Client: A phenylalanine on a helix, with acidic residues nearby, marks this site on the UspA domain protein from Halobacteria. What suits it in a nanobody?

The target: MENALVVVEDTIDSKELVREAASFVVAEEATLYLFVMVSRDELERTVSTLERIGEVENTSYGADTALEGATVFLEEVANEALDDIDVEYERVCSVVDDTDRSSAAIQAANENDCDHVFTTGSKRSPTGKALFGDFVQSLILSFDGRVTVDLQ

The starting nanobody: QVQLAESGGGLVQAGGSLRLSCAASGRTSSISIMGWFRQAPGKERDFVAGIYWRGGSTYYADSVKGRFTITRDNYKNTLYLQMDSLKPEDTAVYYCKGVLIGSFDLGVEIVWGQGTLVTVSS

The predicted pose of the binder on its target:
Amino acid sequence: MENALVVVEDTIDSKELVREAASFVVAEEATLYLFVMVSRDELERTVSTLERIGEVENTSYGADTALEGATVFLEEVANEALDDIDVEYERVCSVVDDTDRSSAAIQAANENDCDHVFTTGSKRSPTGKALFGDFVQSLILSFDGRVTVDLQ
Amino acid sequence: QVQLAESGGGLVQAGGSLRLSCAASGRTSSISIMGWFRQAPGKERDFVAGIYWRGGSTYYADSVKGRFTITRDNYKNTLYLQMDSLKPEDTAVYYCKGVLIGSFDLGVEIVWGQGTLVTVSS
């Protein structure tokens, strides 16, 4: 497997990480998967709002309408980060709860034959000894492949 | 910030046609759904037609099906309403509406234009 998954956040660091991941994937002539996680709670609130709007318009808006923002965001990231890079890429969106973010990323990577996951992370120092956040630590311990972490 | 500006309203005799335009400006990438509403004197604002901005699927109020056609031009960020076979009961101020959905917080924002008057005489 030579494909890579990059976890995209709404930060400038994510655009730089996407560009770096693309460089690795181009060298392997493989596919880059731009991956975004959407909170289930936020999705449910948005769907509820769209249901009220749809009632006024005598139509029904579904979850796909609510998730369009995440899809548009990934497209914008790709356009800005990958405009000058000849890489094949795909967009992947998963709906998650707080407790299953790492498993969702691992599942997305495995389903798309990715052997490399790129993500941002932060150094944690609540006790002065912690190295990584829970998502990154779980990813490193559980993903059967390479993990690149851009520490902030 | 998205702003909507309507144009194309006017006076037309029954049976005639008009085409309304709504130009969107600002941060238009967040636009998910666009539509037309109308408000006749003394009435509430009623739905006329809507369109999924990216996919282009359309839907209409029963009272205008077959007579009105909603379209968009994503390149010009402009929404259109072609109104054919106009009737006096179509007389109203027509408003352009945008439904914007945020990228990560999925926040929903509704934006309205200022309206354009359509008068259909007998």
């Amino acid at each position: 497997m030579e494909n890579a998954l990059v976890v995209v956040e709404d930060t400038i660091d994510s655009k730089e990480l996407v560009r770096e991941a693309a460089s690795f994937v181009v060298a392997e002539e493989a596919t880059l998967y731009l991956f975004v996680m959407v909170s289930r709670d936020e999705l449910e609130r948005t769907v509820s709002t769209l249901e009220r709007i749809g009632e006024v318009e005598n139509t029904s808006y579904g979850a796909d309408t609510a998730l369009e923002g995440a899809t548009v965001f990934l497209e914008e990231v790709a356009n800005e980060a990958l405009d000058d890079i000849d890489v094949e890429y795909e967009r992947v969106c998963s709906v998650v709860d707080d407790t299953d973010r790492s498993s969702a990323a691992i599942q997305a990577a495995n389903e798309n034959d990715c052997d490399h996951v790129f993500t941002t992370g932060s150094k944690r120092s609540p006790t002065g000894k912690a190295l990584f956040g829970d998502f990154v630590q779980s990813l490193i311990l559980s993903f059967d492949g390479r993990v690149t972490v851009d520490l902030q | 910030q998205v702003q909507l500006a309507e144009s194309g309203g006017g006076l037309v005799q029954a049976g005639g046609s008009l085409r309304l335009s709504c130009a969107a400006s600002g941060r238009t990438s967040s636009i998910s759904i666009m539509g037309w509403f109308r408000q006749a004197p003394g009435k509430e604002r009623d739905f006329v037609a809507g369109i999924y901005w990216r996919g282009g699927s359309t839907y209409y109020a029963d009272s205008v099906k077959g007579r009105f056609t909603i379209t968009r031009d994503n390149y010009k960020n402009t929404l259109y309403l072609q109104m054919d076979s106009l009737k006096p009961e179509d007389t109203a101020v027509y408003y352009c509406k945008g439904v914007l959905i945020g990228s990560f917080d999925l926040g929903v924002e509704i934006v309205w234009g200022q309206g354009t008057l359509v008068t259909v005489s007998s």

Consultant: All structures and outcomes here are computed, with no binding measured. Numbering runs sequentially along each chain, without an antibody scheme. Mutated positions are the binder's, and the residues they contact are the target's.

Client: The first candidate is S32A+F104Y. S32 in CDR1 hydrogen-bonds to E68, while F104 in CDR3 lies against E9, D10, V36 and F73.

Consultant: The calculation favors it, making it the running best. A32 gives up the hydrogen bond, and Y104 keeps E9, D10 and F73. Tyrosine may suit this partly acidic, partly hydrophobic patch, though either mutation could be responsible.

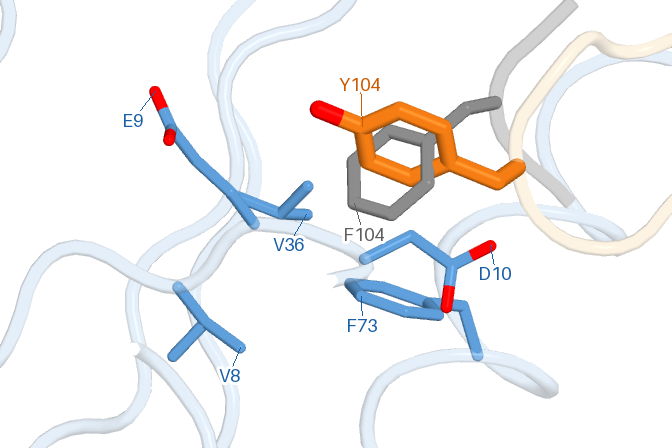
F104Y beside target E9, D10, V36 and F73, with the old side chain gray, the new orange and the target blue. The close-ups each come from a single predicted structure, whose polar contacts are dashed; a bond that most other predictions lack is treated as absent in the text.

Client: What about A32N+I101T? A32 grazes T65 and E68, and I101 in CDR3 rests on L50 and T65.

Consultant: That is strongly disfavored. N32 hydrogen-bonds to the T65 backbone, but T101 only brushes T65 and G69. Losing isoleucine's hydrophobic bulk against L50 probably matters.

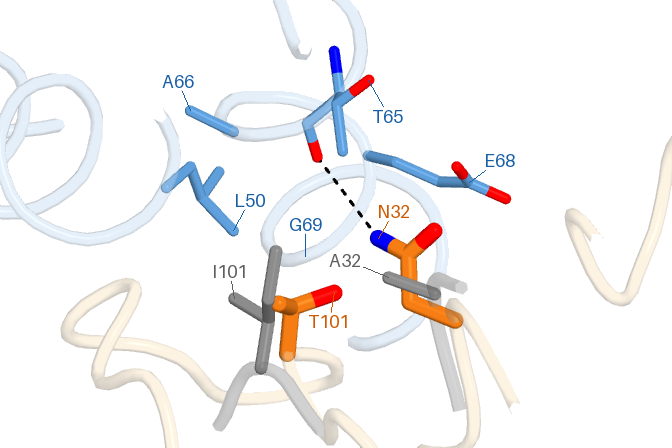
A32N and I101T near target L50, T65 and E68.

Client: And R54N+V108N? R54 in CDR2 forms a salt bridge with E68 and touches V72; V108 in CDR3 meets T46 and T49.

Consultant: The calculation heavily disfavors this pair, and no reliable pose emerges. Removing a positive charge and a hydrophobic contact together may cost too much.

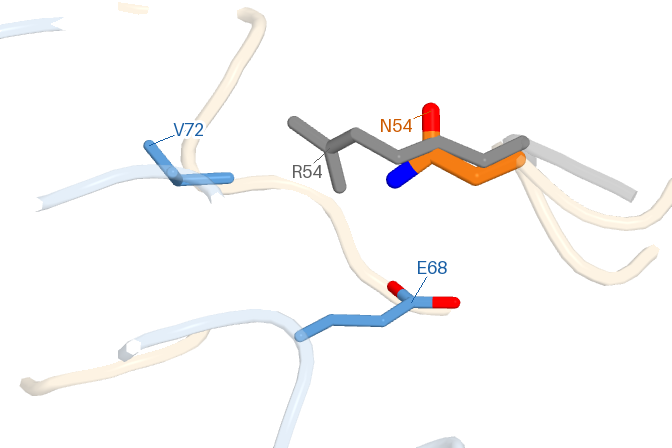
R54N overlaid on the earlier pose, near target E68 and V72.

Client: Next is S29D+Y104F. S29 in CDR1 hydrogen-bonds to E76, and Y104 covers E9, D10 and F73.

Consultant: It is disfavored. D29 puts a negative charge beside E76, and binder R27 loses its salt bridge there, suggesting repulsion. F104 also trades D10 for V36, so the cost may be shared.

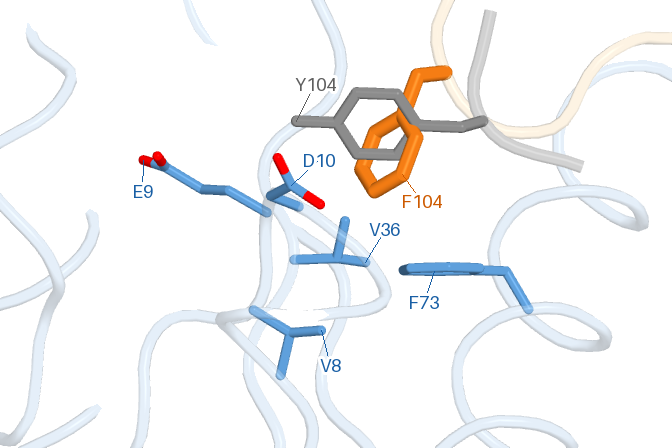
Y104F among target E9, D10, V36 and F73.

Client: How does I33Y+R54Y fare? I33 in CDR1 sits against Y61 and T65, and R54 pairs with E68.

Consultant: Strongly disfavored, with no dependable placement of the binder. Tyrosine cannot replace the salt bridge, and a ring at 33 might crowd the target's Y61.

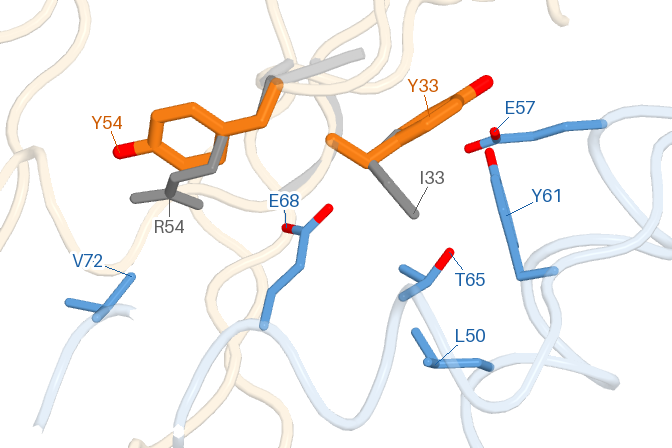
I33Y and R54Y overlaid on the earlier pose, near target Y61, T65 and E68.

Client: Suppose we take Y52F+R54Y instead? Y52 in CDR2 just reaches T65, and R54 has its E68 salt bridge.

Consultant: Again the calculation disfavors it by a wide margin, leaving the pose uncertain. Arginine's removal is the common thread, although the lost hydroxyl at 52 could contribute.

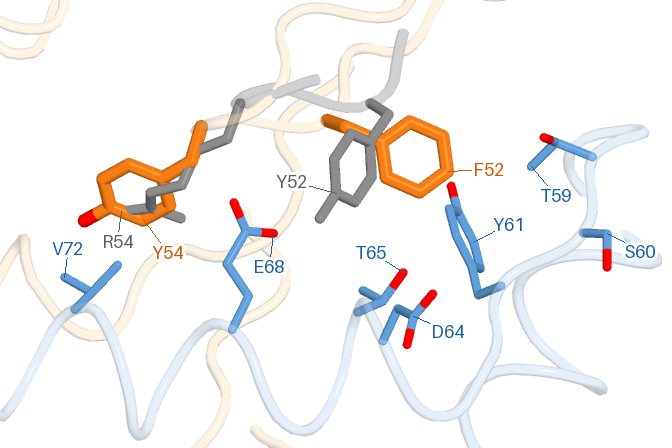
Y52F and R54Y near target Y61, T65, E68 and V72.

Client: Consider Y59K+Y104M. Binder Y59 in CDR2 hydrogen-bonds to E57 and Y61 and touches T59; Y104 meets E9, D10 and F73.

Consultant: The calculation is about neutral, so the running best stays. K59 retains only the target's T59, while M104 lies on V36 and F73. Methionine may substitute for the ring's hydrophobic surface, but the contacts don't explain why the lost hydrogen bonds are tolerated.

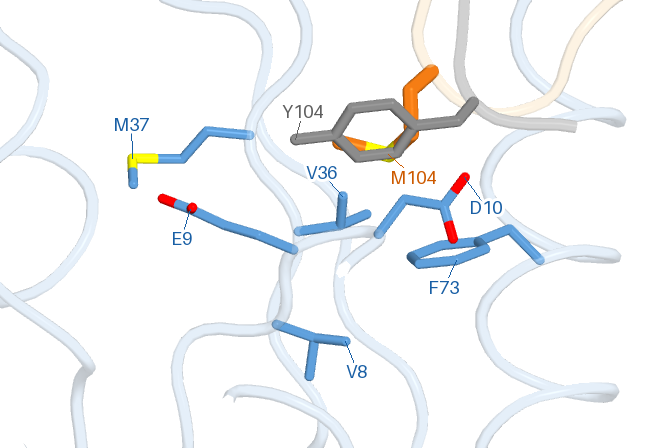
Y104M among target E9, D10, V36 and F73.

Client: What of S29N+S30L in CDR1? S29 bonds to E76, and S30 has no lasting contact.

Consultant: This candidate is favored and becomes the running best. N29 keeps the hydrogen bond and adds V72, which L30 also skims. The gain plausibly comes from covering that valine without bringing negative charge near E76.

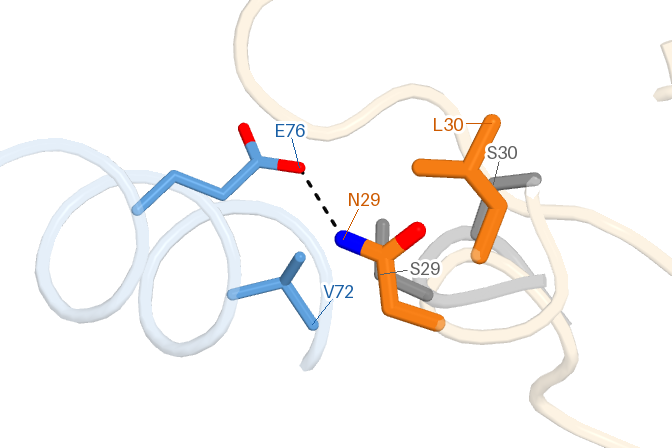
S29N and S30L beside target V72 and E76.

Client: Then V99W+V108Q, both in CDR3? V99 rests on I53, and V108 on T49 and L50.

Consultant: It is sharply disfavored, and the prediction finds no convincing pose. Tryptophan may be too large here, and glutamine, like asparagine earlier, too polar for this helix face.

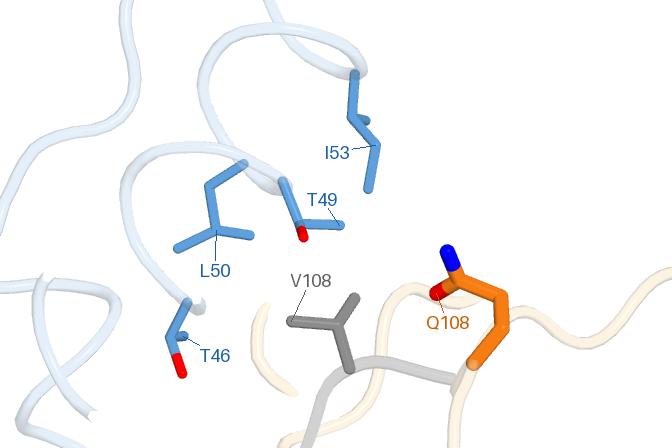
V108Q overlaid on the earlier pose, near target T49, L50 and I53.

Client: How about A32T+Y104P? A32 is barely in reach of T65 and E68, while Y104 spans E9, D10 and F73.

Consultant: The calculation disfavors it. T32 changes little, but P104 keeps only F73, and binder S103 loses V72 and E76. Proline probably covers too little and may reshape the loop.

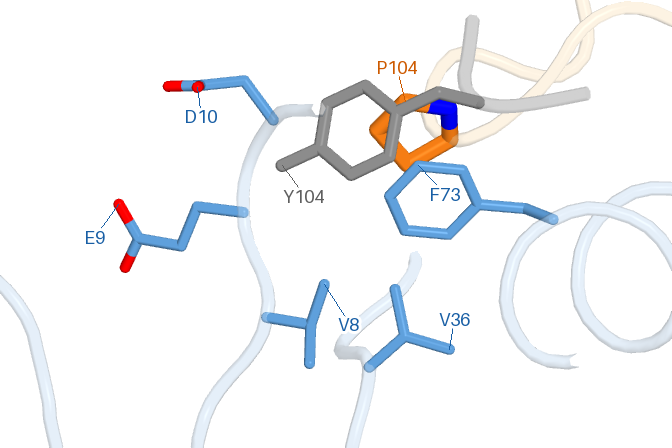
Y104P near target E9, D10 and F73.

Client: Now V99T+S103A. V99 contacts I53; S103 in CDR3 touches V72 and F73 and hydrogen-bonds to E76.

Consultant: Favored by the calculation, this is the new running best. A103 keeps V72 and F73 without the hydrogen bond, and T99 only grazes L50 and I53. A methyl group may suit that hydrophobic spot, but the contacts offer no clear explanation.

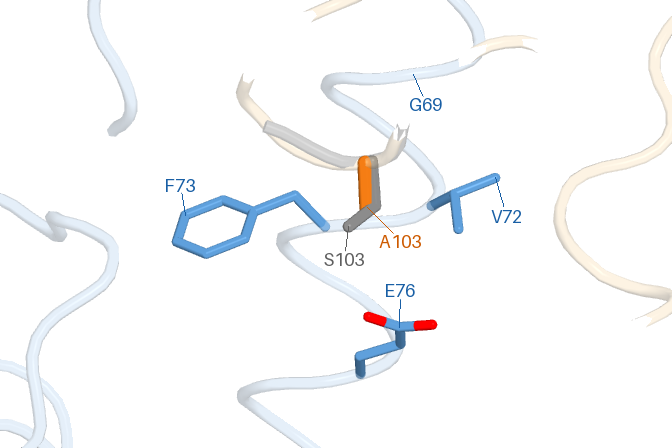
S103A beside target V72, F73 and E76.

Client: What happens with N29S+A103G? N29 engages V72 and E76, and A103 sits on V72 and F73.

Consultant: The pair is disfavored. S29 still bonds to E76, but G103 merely brushes G69, A70 and F73. Both positions let go of V72, which suggests that covering it helps.

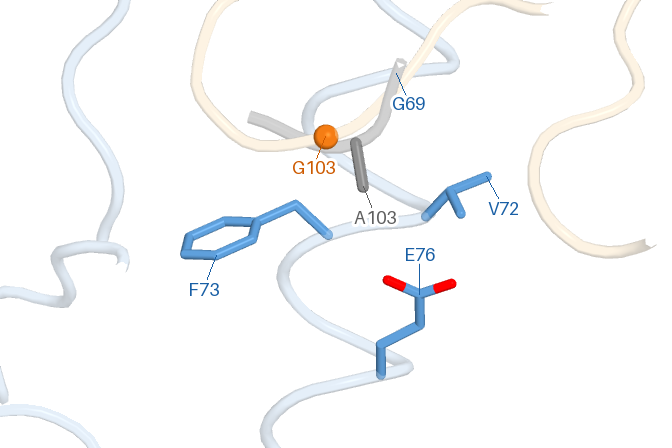
A103G near target G69, V72 and F73.

Client: And Y52W+A103R? Y52 hydrogen-bonds to the S60 backbone and leans on Y61; A103 lies against V72 and F73.

Consultant: The calculation strongly disfavors it. R103 gains salt bridges to D10 and E76, and W52 switches to E68. However, binder R27 loses E76, I101 loses A66 and L106 loses G69. The larger side chains may displace their neighbors, outweighing the added salt bridges.

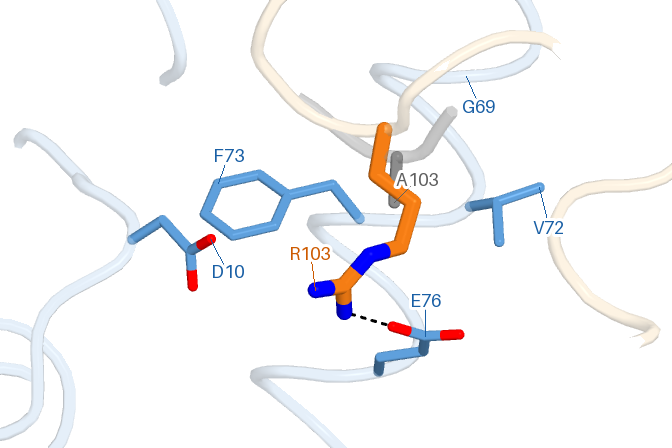
A103R near target D10, V72, F73 and E76.

Client: Take R54K+T99N. In the running best, R54 lies along E68 and forms a salt bridge with E75, while T99 skims L50 and I53.

Consultant: That too is heavily disfavored. K54 pairs with E68 rather than E75, N99 grazes I53 and E57, and binder I33 loses T65. Positive charge alone may not replace arginine's reach, though the more polar residue at 99 could also be costly.

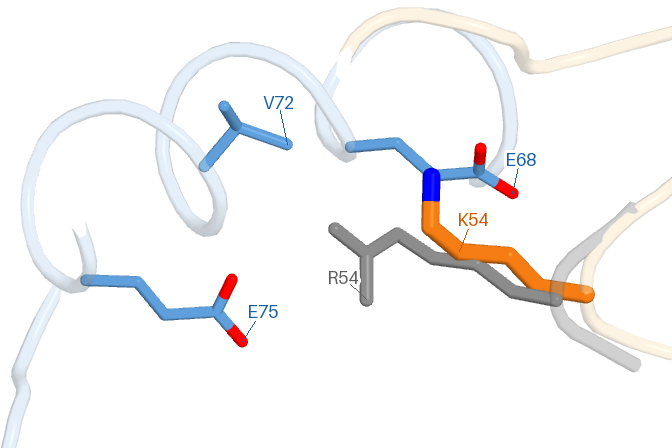
R54K beside target E68, V72 and E75.

Client: What about A32I+R54A? A32 lightly touches T65 and E68, and R54 spans E68 and E75.

Consultant: It comes out disfavored. I32 settles against E68, A54 hardly reaches it, and binder Y52 moves from S60 and Y61 to T65 and E68. These contacts apparently don't repay the missing salt bridge.

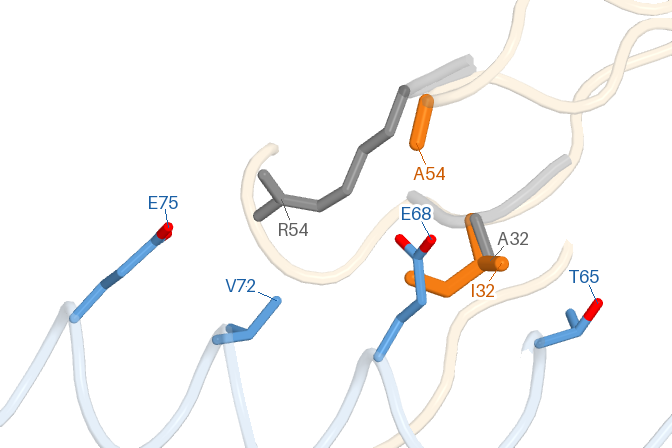
A32I and R54A near target T65, E68 and E75.

Client: How does R54Y+Y59T compare? R54 holds E68 and E75; binder Y59 rests on T59 and Y61, hydrogen-bonding to the latter.

Consultant: It is disfavored by a large margin. Y54 touches only V72. The new threonine bonds to the backbone of E57 and N58 but abandons Y61. Giving up both the salt bridge and the aromatic contact is a likely cause.

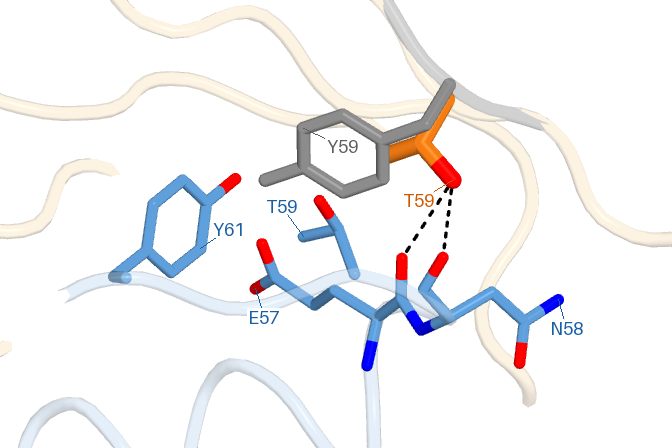
Y59T near target E57, N58, T59 and Y61, with the old binder overlaid on the new pose.

Client: And R54V+Y104R? R54 again starts on E68 and E75, and Y104 on E9, D10, V36 and F73.

Consultant: The calculation disfavors this candidate. V54 keeps E68 but loses E75. R104 lies on V36 and F73 and bonds to the M37 backbone, without pairing with E9 or D10. The relocated charge therefore seems to offer little compensation.

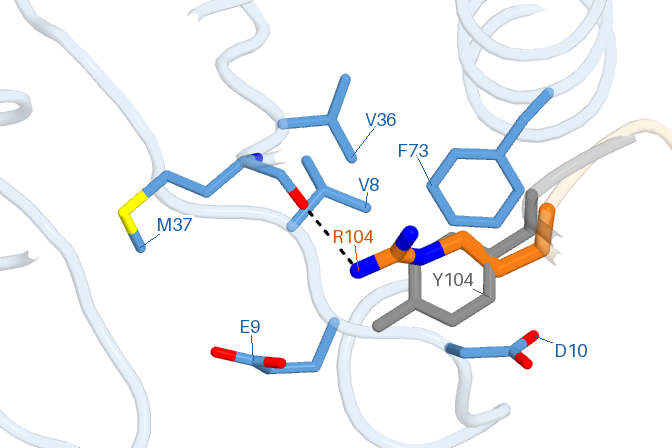
Y104R among target E9, D10, V36, M37 and F73.

Client: What about Y59V+I101E? Binder Y59 contacts T59 and Y61, and I101 nestles against L50, T65 and A66.

Consultant: Strongly disfavored, with no trustworthy pose. Glutamate would bring negative charge into a largely hydrophobic spot on an acidic target, and valine probably loses the Y61 contact too.

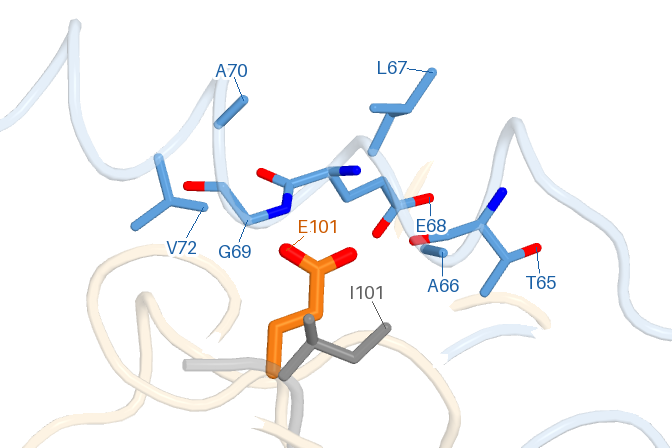
I101E overlaid on the earlier pose, near target T65, A66 and E68.

Client: Which design is best overall?

Consultant: The one carrying S29N+S30L+S32A+V99T+S103A+F104Y. It is strongly favored over the start, with a confidently predicted interface.

Its sequence: QVQLAESGGGLVQAGGSLRLSCAASGRTNLIAIMGWFRQAPGKERDFVAGIYWRGGSTYYADSVKGRFTITRDNYKNTLYLQMDSLKPEDTAVYYCKGTLIGAYDLGVEIVWGQGTLVTVSS

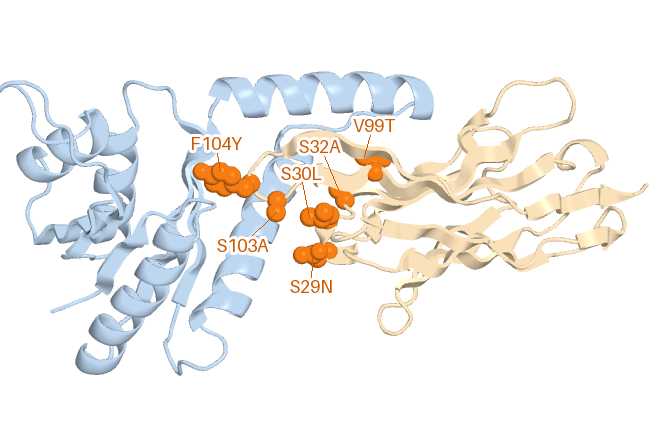
The final complex, with the target pale blue, the binder pale orange and side chains that differ from the start as orange spheres.

Client: So what does this target want from a binder?

Consultant: The predictions favor a hydrophobic CDR3 against the helices: I101 on the target's L50, T65 and A66, L106 on L43, T46 and G69, and V108 on T49 and L50. Beside the target's F73, they favor a small alanine at 103 and tyrosine at 104, where methionine may be tolerated.

Around that core, binder R54 pairs with target E75, and binder R27 and N29 engage E76. Binder I33, Y52 and Y59 gather around the target's Y61. Binder K97 pairs with E57, which framework F37 and F47 also touch, although those three positions, like 27 and 106, are never varied.

The predictions argue against replacing R54, putting acid at 29, placing polar groups at 101 or 108, enlarging A32, and using glycine or arginine at 103 or proline at 104. Every mutation comes paired with another, so these preferences remain inferences.